# Pairing a minibinder with the edge of a GTPase sheet

The edge of a β-sheet poses a chemical problem. Its backbone offers hydrogen bonds, but water already supplies those, so a binder must also suit the charged, polar and greasy side chains around it. Our target was such a site on a small monomeric GTPase from Chironomini midges. Every structure and outcome I describe was computed, and none was measured in an assay.

Target sequence: MSINPPKVLLFGPENAGKTTLLYQFKYSEFISTIPTFSCNCETIFFNDHPMIFWDVGSLAPIHQFHQKYLKDTSVLVFVLDASDFERIGNARQMLWKVTEEIEMEDLPLIIIGNKSDEANVMETEEIIEKLGLNYRTDWKWQIVMTSAAKREGIDEALKCIHMCLYFQNTNNTLSYQ

Starting binder: MTEEEARKKAEEIAEKRAKKIGLDFEITLLKYTVDGESYRTARERSKKSKVTMQGPFIPIKKD

Computed backbone of the complex, before any changes:
Amino acid sequence: MSINPPKVLLFGPENAGKTTLLYQFKYSEFISTIPTFSCNCETIFFNDHPMIFWDVGSLAPIHQFHQKYLKDTSVLVFVLDASDFERIGNARQMLWKVTEEIEMEDLPLIIIGNKSDEANVMETEEIIEKLGLNYRTDWKWQIVMTSAAKREGIDEALKCIHMCLYFQNTNNTLSYQ
Amino acid sequence: MTEEEARKKAEEIAEKRAKKIGLDFEITLLKYTVDGESYRTARERSKKSKVTMQGPFIPIKKD
């Protein structure tokens, strides 16, 4: 077991369900949570490999990301509400401001489109377009759609995060080691 | 790198990644032009698991 598990930074706009997802990752349970005041930190295992998740409150000022939360981060996980067509532009602004001074070619990004069980949700292609991901040729990104109510996509999101942390390859493929 | 070489490299990377992850990925080969530079890339999509992965953007020679 590693003494210093790799760090995952979990962030996103208010009411995206970010902390609820954290505890689904930790306990495999749907737990109603209250808004995150500052940061929740949890060690989560996948295939006996530890990962330290920092769940940053949605109101954290951008300078705190650059000064504190992004330090030593190995994977960024951005959580948005896939049913919130009205605020996807705000989600884009948060994502781009947090990342604007980072060398993203070395920092994997996983986007979680949460609440995918709602009656009307953005499809993956719409999220890609609205976040401007096709313009970021230097970003290494993935999108996972999740539903807390149906408990769908949770294990897939953990698997994607885990693969970024433990099975990275220099330029072509992920490898097991 | 020629366009065809870039396409084959993008495909190879996507196939290896899809095999290692073990989800039911379908691979789409794409071409993008961004800021006057052209790229070949691949996107792996699992409809069942609702996972989409973006492969590296591989530059095409401007000739």

The binder had 63 residues, so every residue numbered above 100 here belongs to the target. Its third strand paired with target Trp141, Ile143 and Met145, while its first helix lay against Lys159 and Met163. Each round added mutations to the baseline, the best design up to that point.

## The paired strand and its neighbours

In round 1, with phenylalanine in place of Leu23 and arginine in place of Lys50, binding was predicted to be better. Leu23, in a loop, had only grazed target Glu156, whereas the larger ring rested against Glu156 and Lys159. On the third strand, Arg50 kept lysine's backbone pairing and packing with Met145, and added a hydrogen bond to Ser116 and a salt bridge to Glu152. Its broad guanidinium group plausibly served both partners at once. The credit could not be divided, and both mutations entered the baseline.

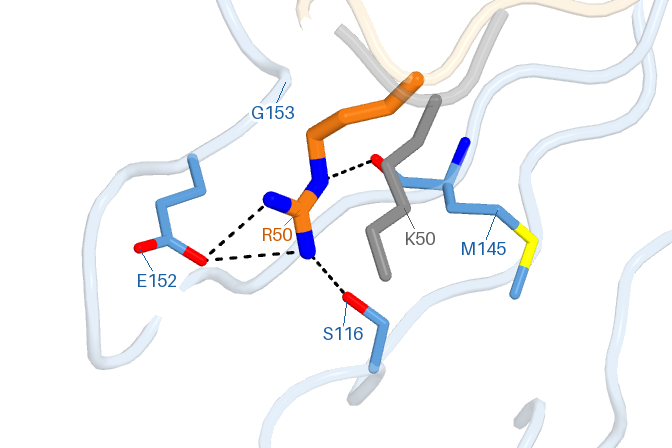
Arginine in place of Lys50 near target Ser116, Met145 and Glu152, with the old side chain gray, the new one orange and target residues blue. In every panel, a dashed line is a polar contact in that particular model; the text goes by what most predictions agree on, which may be fewer bonds.

My reading of round 2 was that valine in place of both Ile21 and Arg43 greatly weakened predicted binding. Helix residue Ile21 had touched target Met163, while Arg43, on the second strand, had lain against Ile128 and Trp141 and hydrogen-bonded to Asn134. Valine is shorter than either and has no polar tip, but no reliable complex emerged to show which loss mattered.

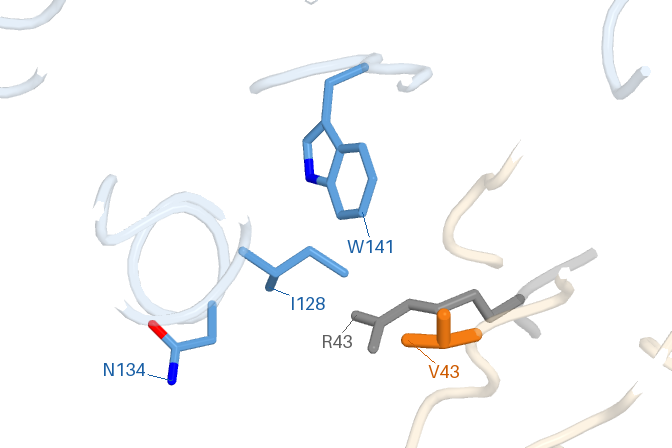
Valine in place of Arg43, with target Ile128, Asn134 and Trp141.

In round 3, glutamate in place of Lys20 and lysine in place of Arg43 left a far weaker binder in the model, with no settled placement. Helix residue Lys20 had leaned on target Met163. Lysine preserved the charge at 43, so perhaps arginine's shape mattered, though the new acid at 20 could equally have been responsible.

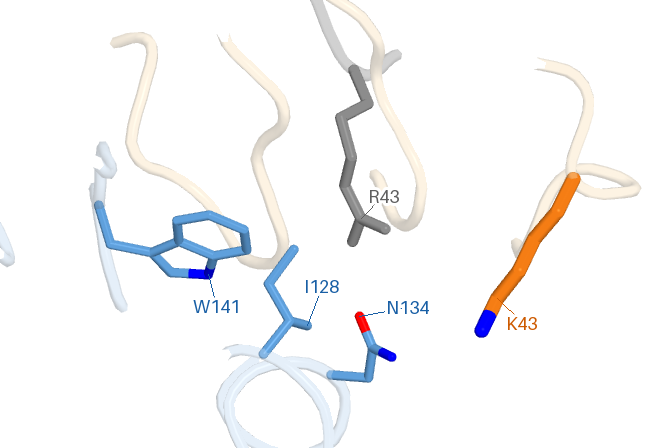
Lysine in place of Arg43, laid onto the earlier pose beside target Ile128, Asn134 and Trp141.

For round 4, I noted glutamate in place of Arg43 and histidine in place of Arg50: predicted binding went down sharply. The model could not place the binder with confidence. Glutamate reversed one charge, and histidine, short and mostly neutral, was a poor candidate for bridging to target Glu152.

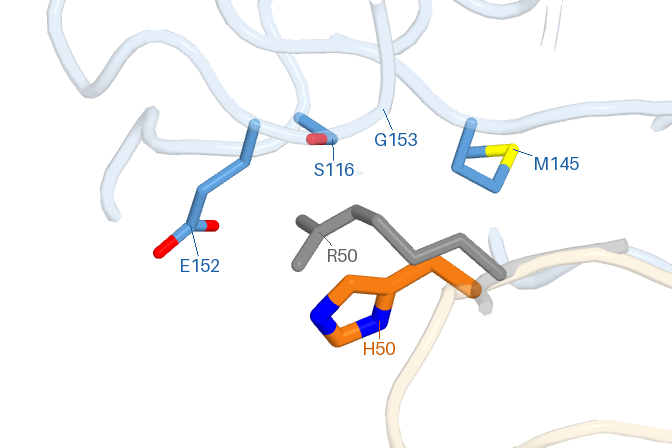
Histidine in place of Arg50, with target Ser116, Met145 and Glu152.

## The sheet face and adjoining loops

Following leucine in place of Phe23 and glutamine in place of Phe57 in round 5, the modelled complex was much less stable. Leucine barely reached target Lys159, giving up the ring's packing. Gln57, in the binder's tail loop, kept phenylalanine's contact with Thr137 and added a hydrogen bond to the Asn134 backbone. Gln54 also bonded to Asn134, but Arg43 lost both that residue and Trp141. The new hydrogen bonds apparently did not repay the losses.

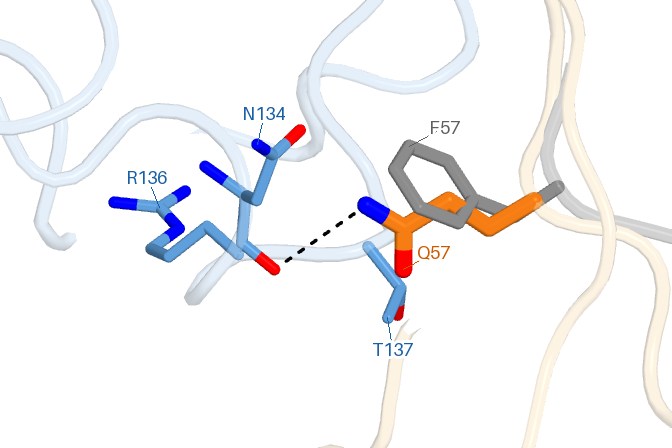
Glutamine in place of Phe57, with target Asn134, Arg136 and Thr137.

In round 6, the consequence of phenylalanine in place of Arg50 and arginine in place of Thr52 was greatly weakened predicted binding. No dependable pose remained. A phenyl ring could not reproduce the polar bonds at 50, and a long arginine may have fitted badly where the small strand residue Thr52 had met target Thr124.

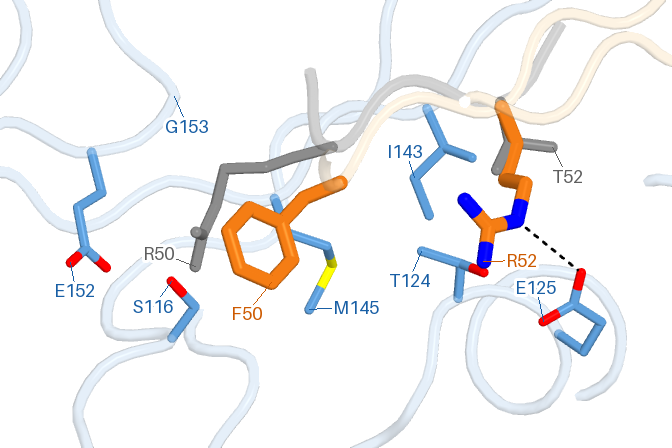
Phenylalanine in place of Arg50 and arginine in place of Thr52, with target Ser116, Thr124, Ile143 and Glu152.

With serine in place of Arg45 and arginine in place of Gln54, in round 7, binding looked likely to be far poorer. Position 45, on the second strand, had no steady target contact before or after. Arg54 kept glutamine's backbone pairing and packing with Trp141 and reached Asn134, while Arg43 lost Asn134 and Ile128. I inferred that the two arginines might have competed for one patch.

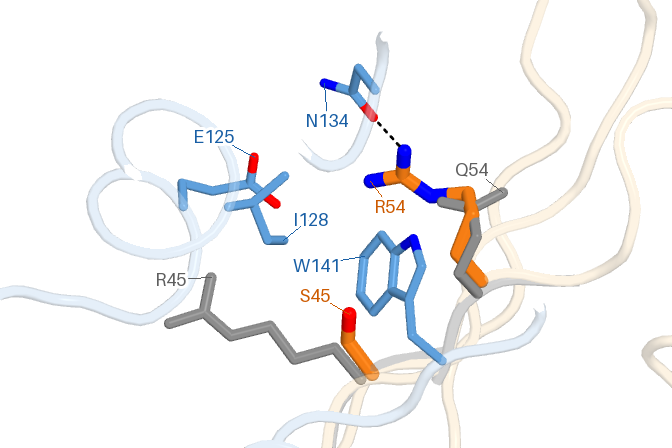
Arginine in place of Gln54 and serine in place of Arg45, with target Glu125, Ile128, Asn134 and Trp141.

My reading of round 8 was that histidine in place of both Tyr39 and Arg43 weakened computed binding severely. The binder's position became uncertain. Tyr39, on the second strand, had rested on target Thr137, and histidine offered less surface there and less reach at 43.

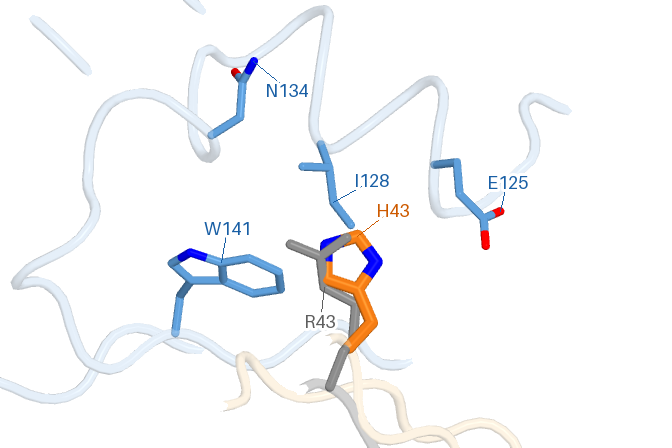
Histidine in place of Arg43, with target Ile128, Asn134 and Trp141.

In round 9, tyrosine in place of Arg43 and arginine in place of Ser49 left a much weaker predicted binder, without a trustworthy pose. Loop residue Ser49 had only brushed target Glu156. An arginine near that acid offered no evident rescue, and a rigid tyrosine may have been unable to follow Arg43's path.

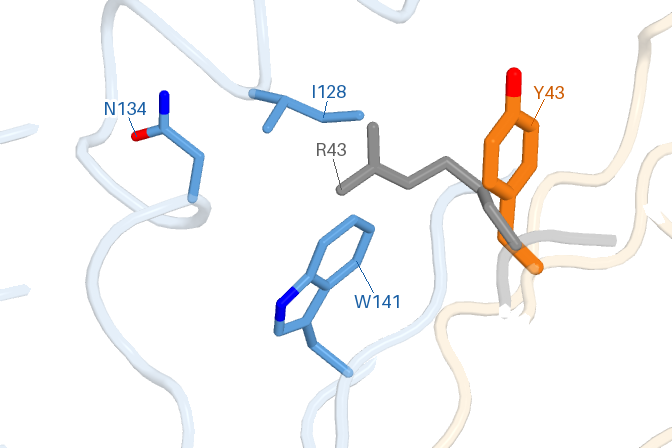
Tyrosine in place of Arg43, with target Ile128, Asn134 and Trp141.

Round 10 brought isoleucine in place of Val34 and aspartate in place of Phe57, and predicted binding went down steeply. No convincing complex formed. Val34, on the first strand, had touched target Tyr135 and Thr137, and Phe57 also lay on Thr137. Extra bulk at 34, or a small acid replacing the ring, could have disturbed that shared patch.

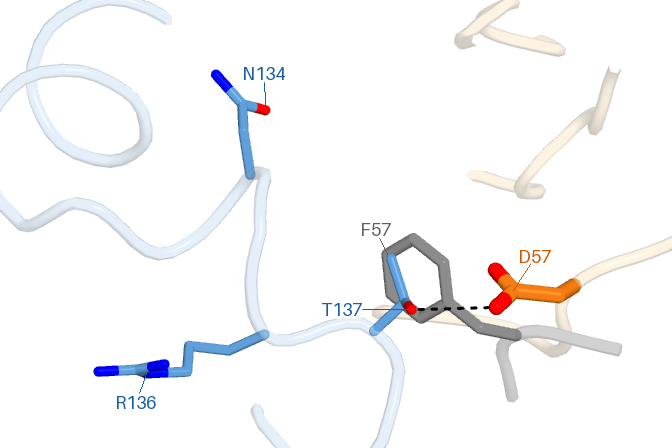
Aspartate in place of Phe57, with target Asn134, Arg136 and Thr137.

Following leucine in place of both Arg43 and Gln54 in round 11, the complex was predicted to be far less stable, and its arrangement was unresolved. Both residues had contacted target Trp141, which might seem to invite leucine. Leucine's side chain, however, could not hydrogen-bond to Asn134 as Arg43 had.

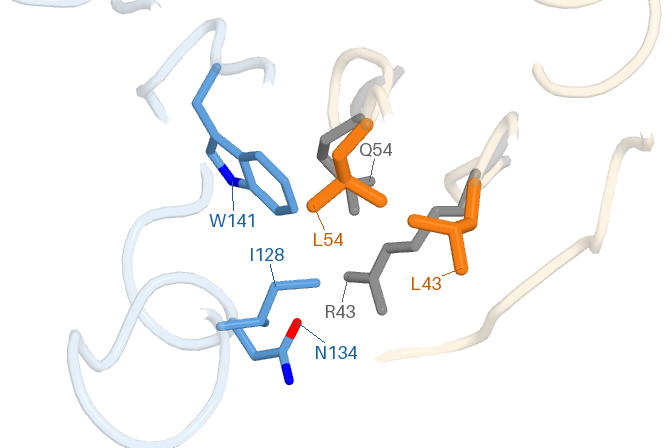
Leucine in place of Arg43 and Gln54, laid onto the earlier pose beside target Ile128, Asn134 and Trp141.

In round 12, the consequence of leucine in place of Arg50 and methionine in place of Gln54 was a large loss of modelled binding. Leu50 retained only the backbone pairing with target Met145. Met54 still touched Trp141 but lost its backbone pairing, and Tyr32 lost its hydrogen bond to Asn134. Both ends of the paired strand seemed to have loosened.

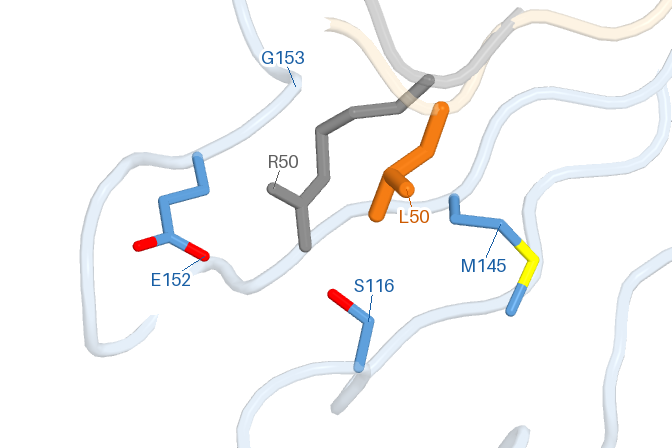
Leucine in place of Arg50, with target Ser116, Met145 and Glu152.

With glutamate in place of Arg50 and valine in place of Phe57, in round 13, binding was expected to be much poorer. The model found no firm placement. Glutamate probably repelled target Glu152, and valine offered Thr137 less surface than the ring had.

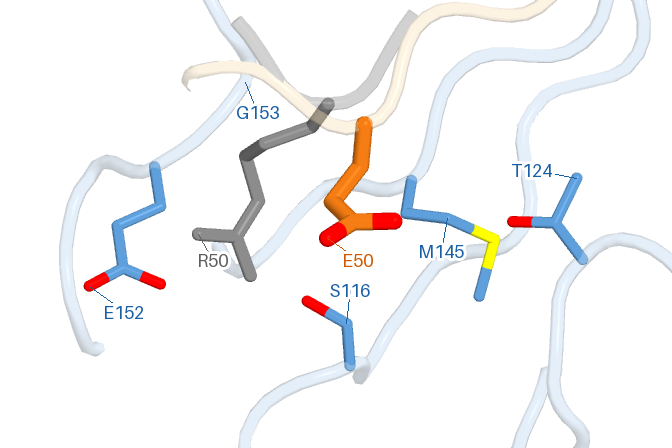
Glutamate in place of Arg50, with target Ser116, Met145 and Glu152.

My reading of round 14 was that histidine in place of Arg50 and leucine in place of Thr52 weakened predicted binding. His50 held target Met145 but lost Ser116 and Glu152. Leu52 kept its backbone pairing and extended its packing from Thr124 to Glu125, Trp141 and Ile143, while Tyr32 let go of Asn134. The added packing apparently could not replace the polar bonds. Since His50 allowed a pose here, Glu43 had probably contributed to the steeper fall in round 4.

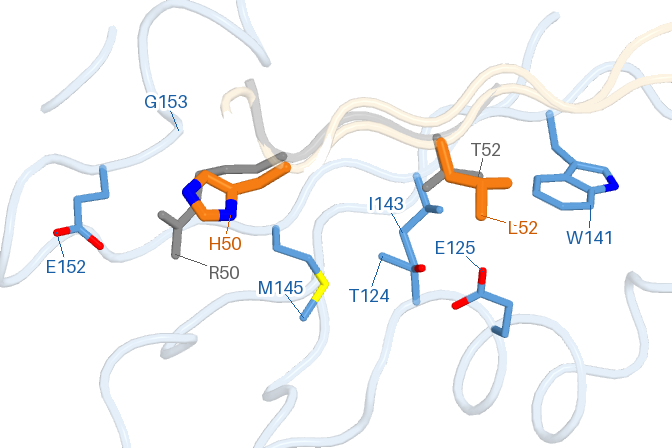
Histidine in place of Arg50 and leucine in place of Thr52, with target Thr124, Trp141, Met145 and Glu152.

## The helix, the tail loop and the strand between

In round 15, glutamate in place of Arg17 and tyrosine in place of Phe57 left a stronger predicted binder. Helix position 17 had no steady target contact either way. Tyr57 kept the ring on Thr137 and added a hydrogen bond to the Asn134 backbone. Unlike glutamine in round 5, it supplied both ring and donor, a plausible explanation, although Glu17 might have helped indirectly. Both mutations joined the baseline.

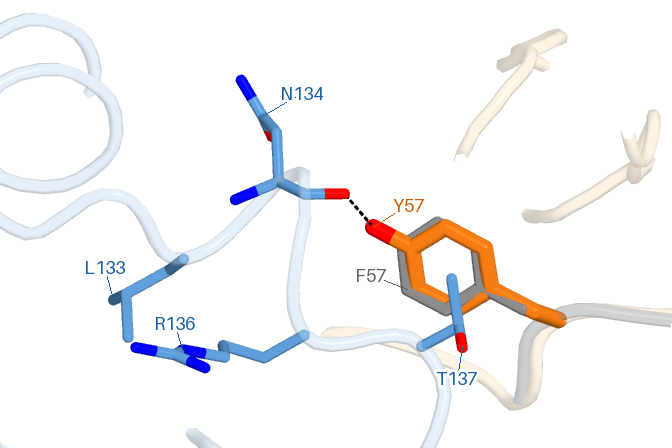
Tyrosine in place of Phe57, with target Leu133, Asn134 and Thr137.

For round 16, I noted lysine in place of Arg43 and phenylalanine in place of Tyr57: computed binding dropped a long way. No credible pose survived. Both residues had bonded to target Asn134, so these conservative mutations may have undermined two holds on it together.

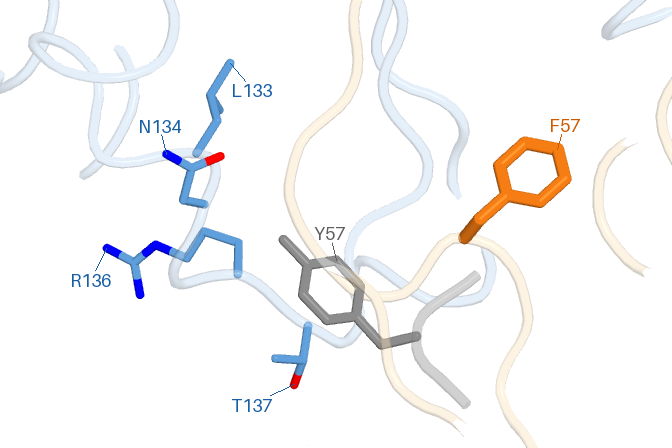
Phenylalanine in place of Tyr57, laid onto the earlier pose beside target Asn134 and Thr137.

Following arginine in place of Lys20 and glutamate in place of Gln54 in round 17, the modelled complex was much less stable, with no clear geometry. Lys20 had only skimmed target Met163 and Phe167. A negative charge against Trp141 was one suspect, but the contacts did not settle the cause.

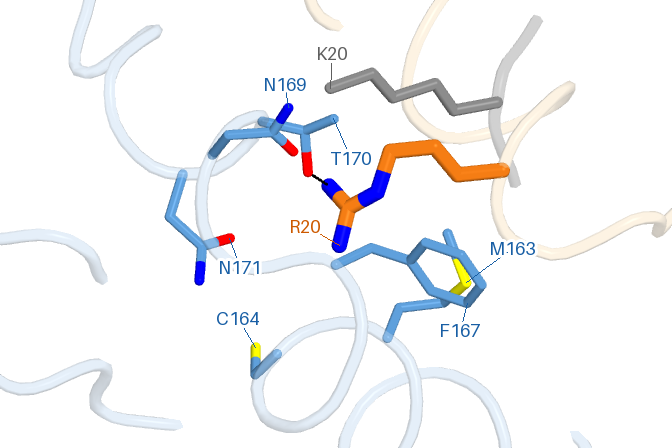
Arginine in place of Lys20, with target Met163 and Phe167.

In round 18, the consequence of tyrosine in place of Gln54 and phenylalanine in place of Tyr57 was far weaker predicted binding. The binder could not be reliably positioned. Position 57 lost its hydroxyl, and a ring at 54 may have crowded target Trp141.

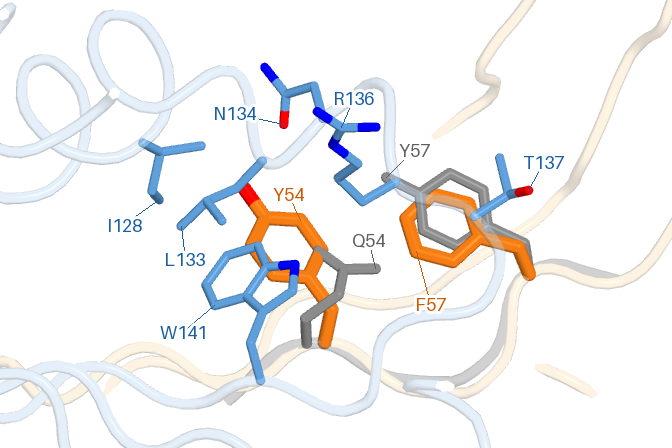
Tyrosine in place of Gln54 and phenylalanine in place of Tyr57, laid onto the earlier pose beside target Asn134, Thr137 and Trp141.

With tryptophan in place of Thr52 and phenylalanine in place of Tyr57, in round 19, binding was predicted to be far poorer. Trp52 kept its contacts with target Thr124 and Ile143 and added Met145, while Phe57 lost the bond to Asn134. That loss may have contributed, but the contacts did not explain so large a fall.

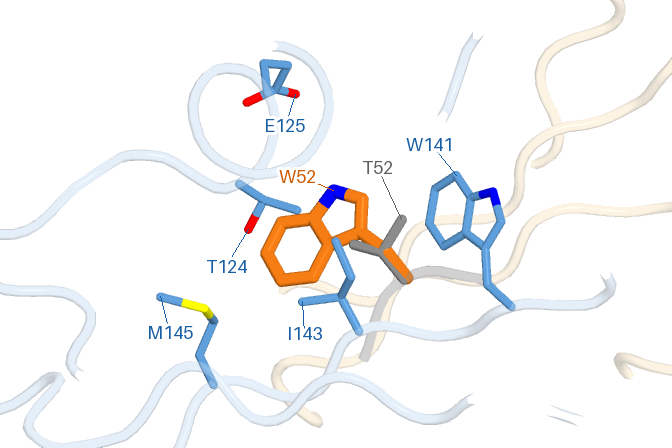
Tryptophan in place of Thr52, with target Thr124, Ile143 and Met145.

## What the target wanted

The best design came from round 15 and carried Glu17, Phe23, Arg50 and Tyr57. Its modelled interface was confident, and its predicted binding was far better than the starting binder's.

Final binder: MTEEEARKKAEEIAEKEAKKIGFDFEITLLKYTVDGESYRTARERSKKSRVTMQGPYIPIKKD

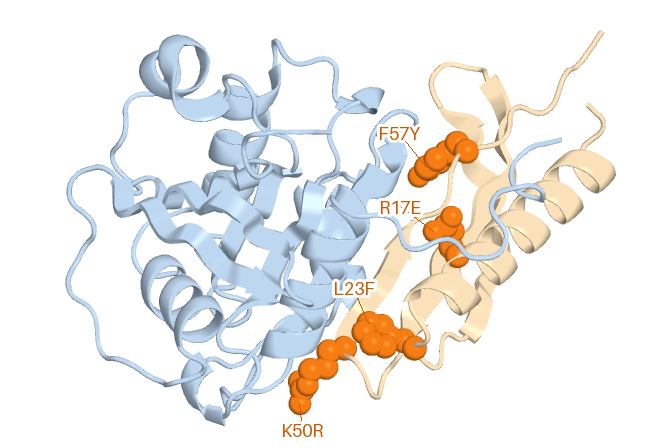
The final complex, with the target pale blue, the binder pale orange and side chains that differ from the start as orange spheres.

Because mutations always came in pairs, the preferences at single positions remained inferences. The predictions favored backbone pairing through binder positions 50, 52 and 54, with arginine at 50 to reach target Ser116 and Glu152, a compact threonine at 52, and glutamine at 54 beside Trp141. They favored arginine at 43, lying on Ile128 and Trp141 and sharing Asn134 with Tyr32 and Tyr57. Rings suited positions 23 and 57, the latter best with a hydroxyl.

The predictions argued against replacing Arg43, even with lysine, against putting an acid or a hydrophobe at 50, and against enlarging 52 or altering 54. Above all, they disfavored trading an established polar bond for extra greasy contact.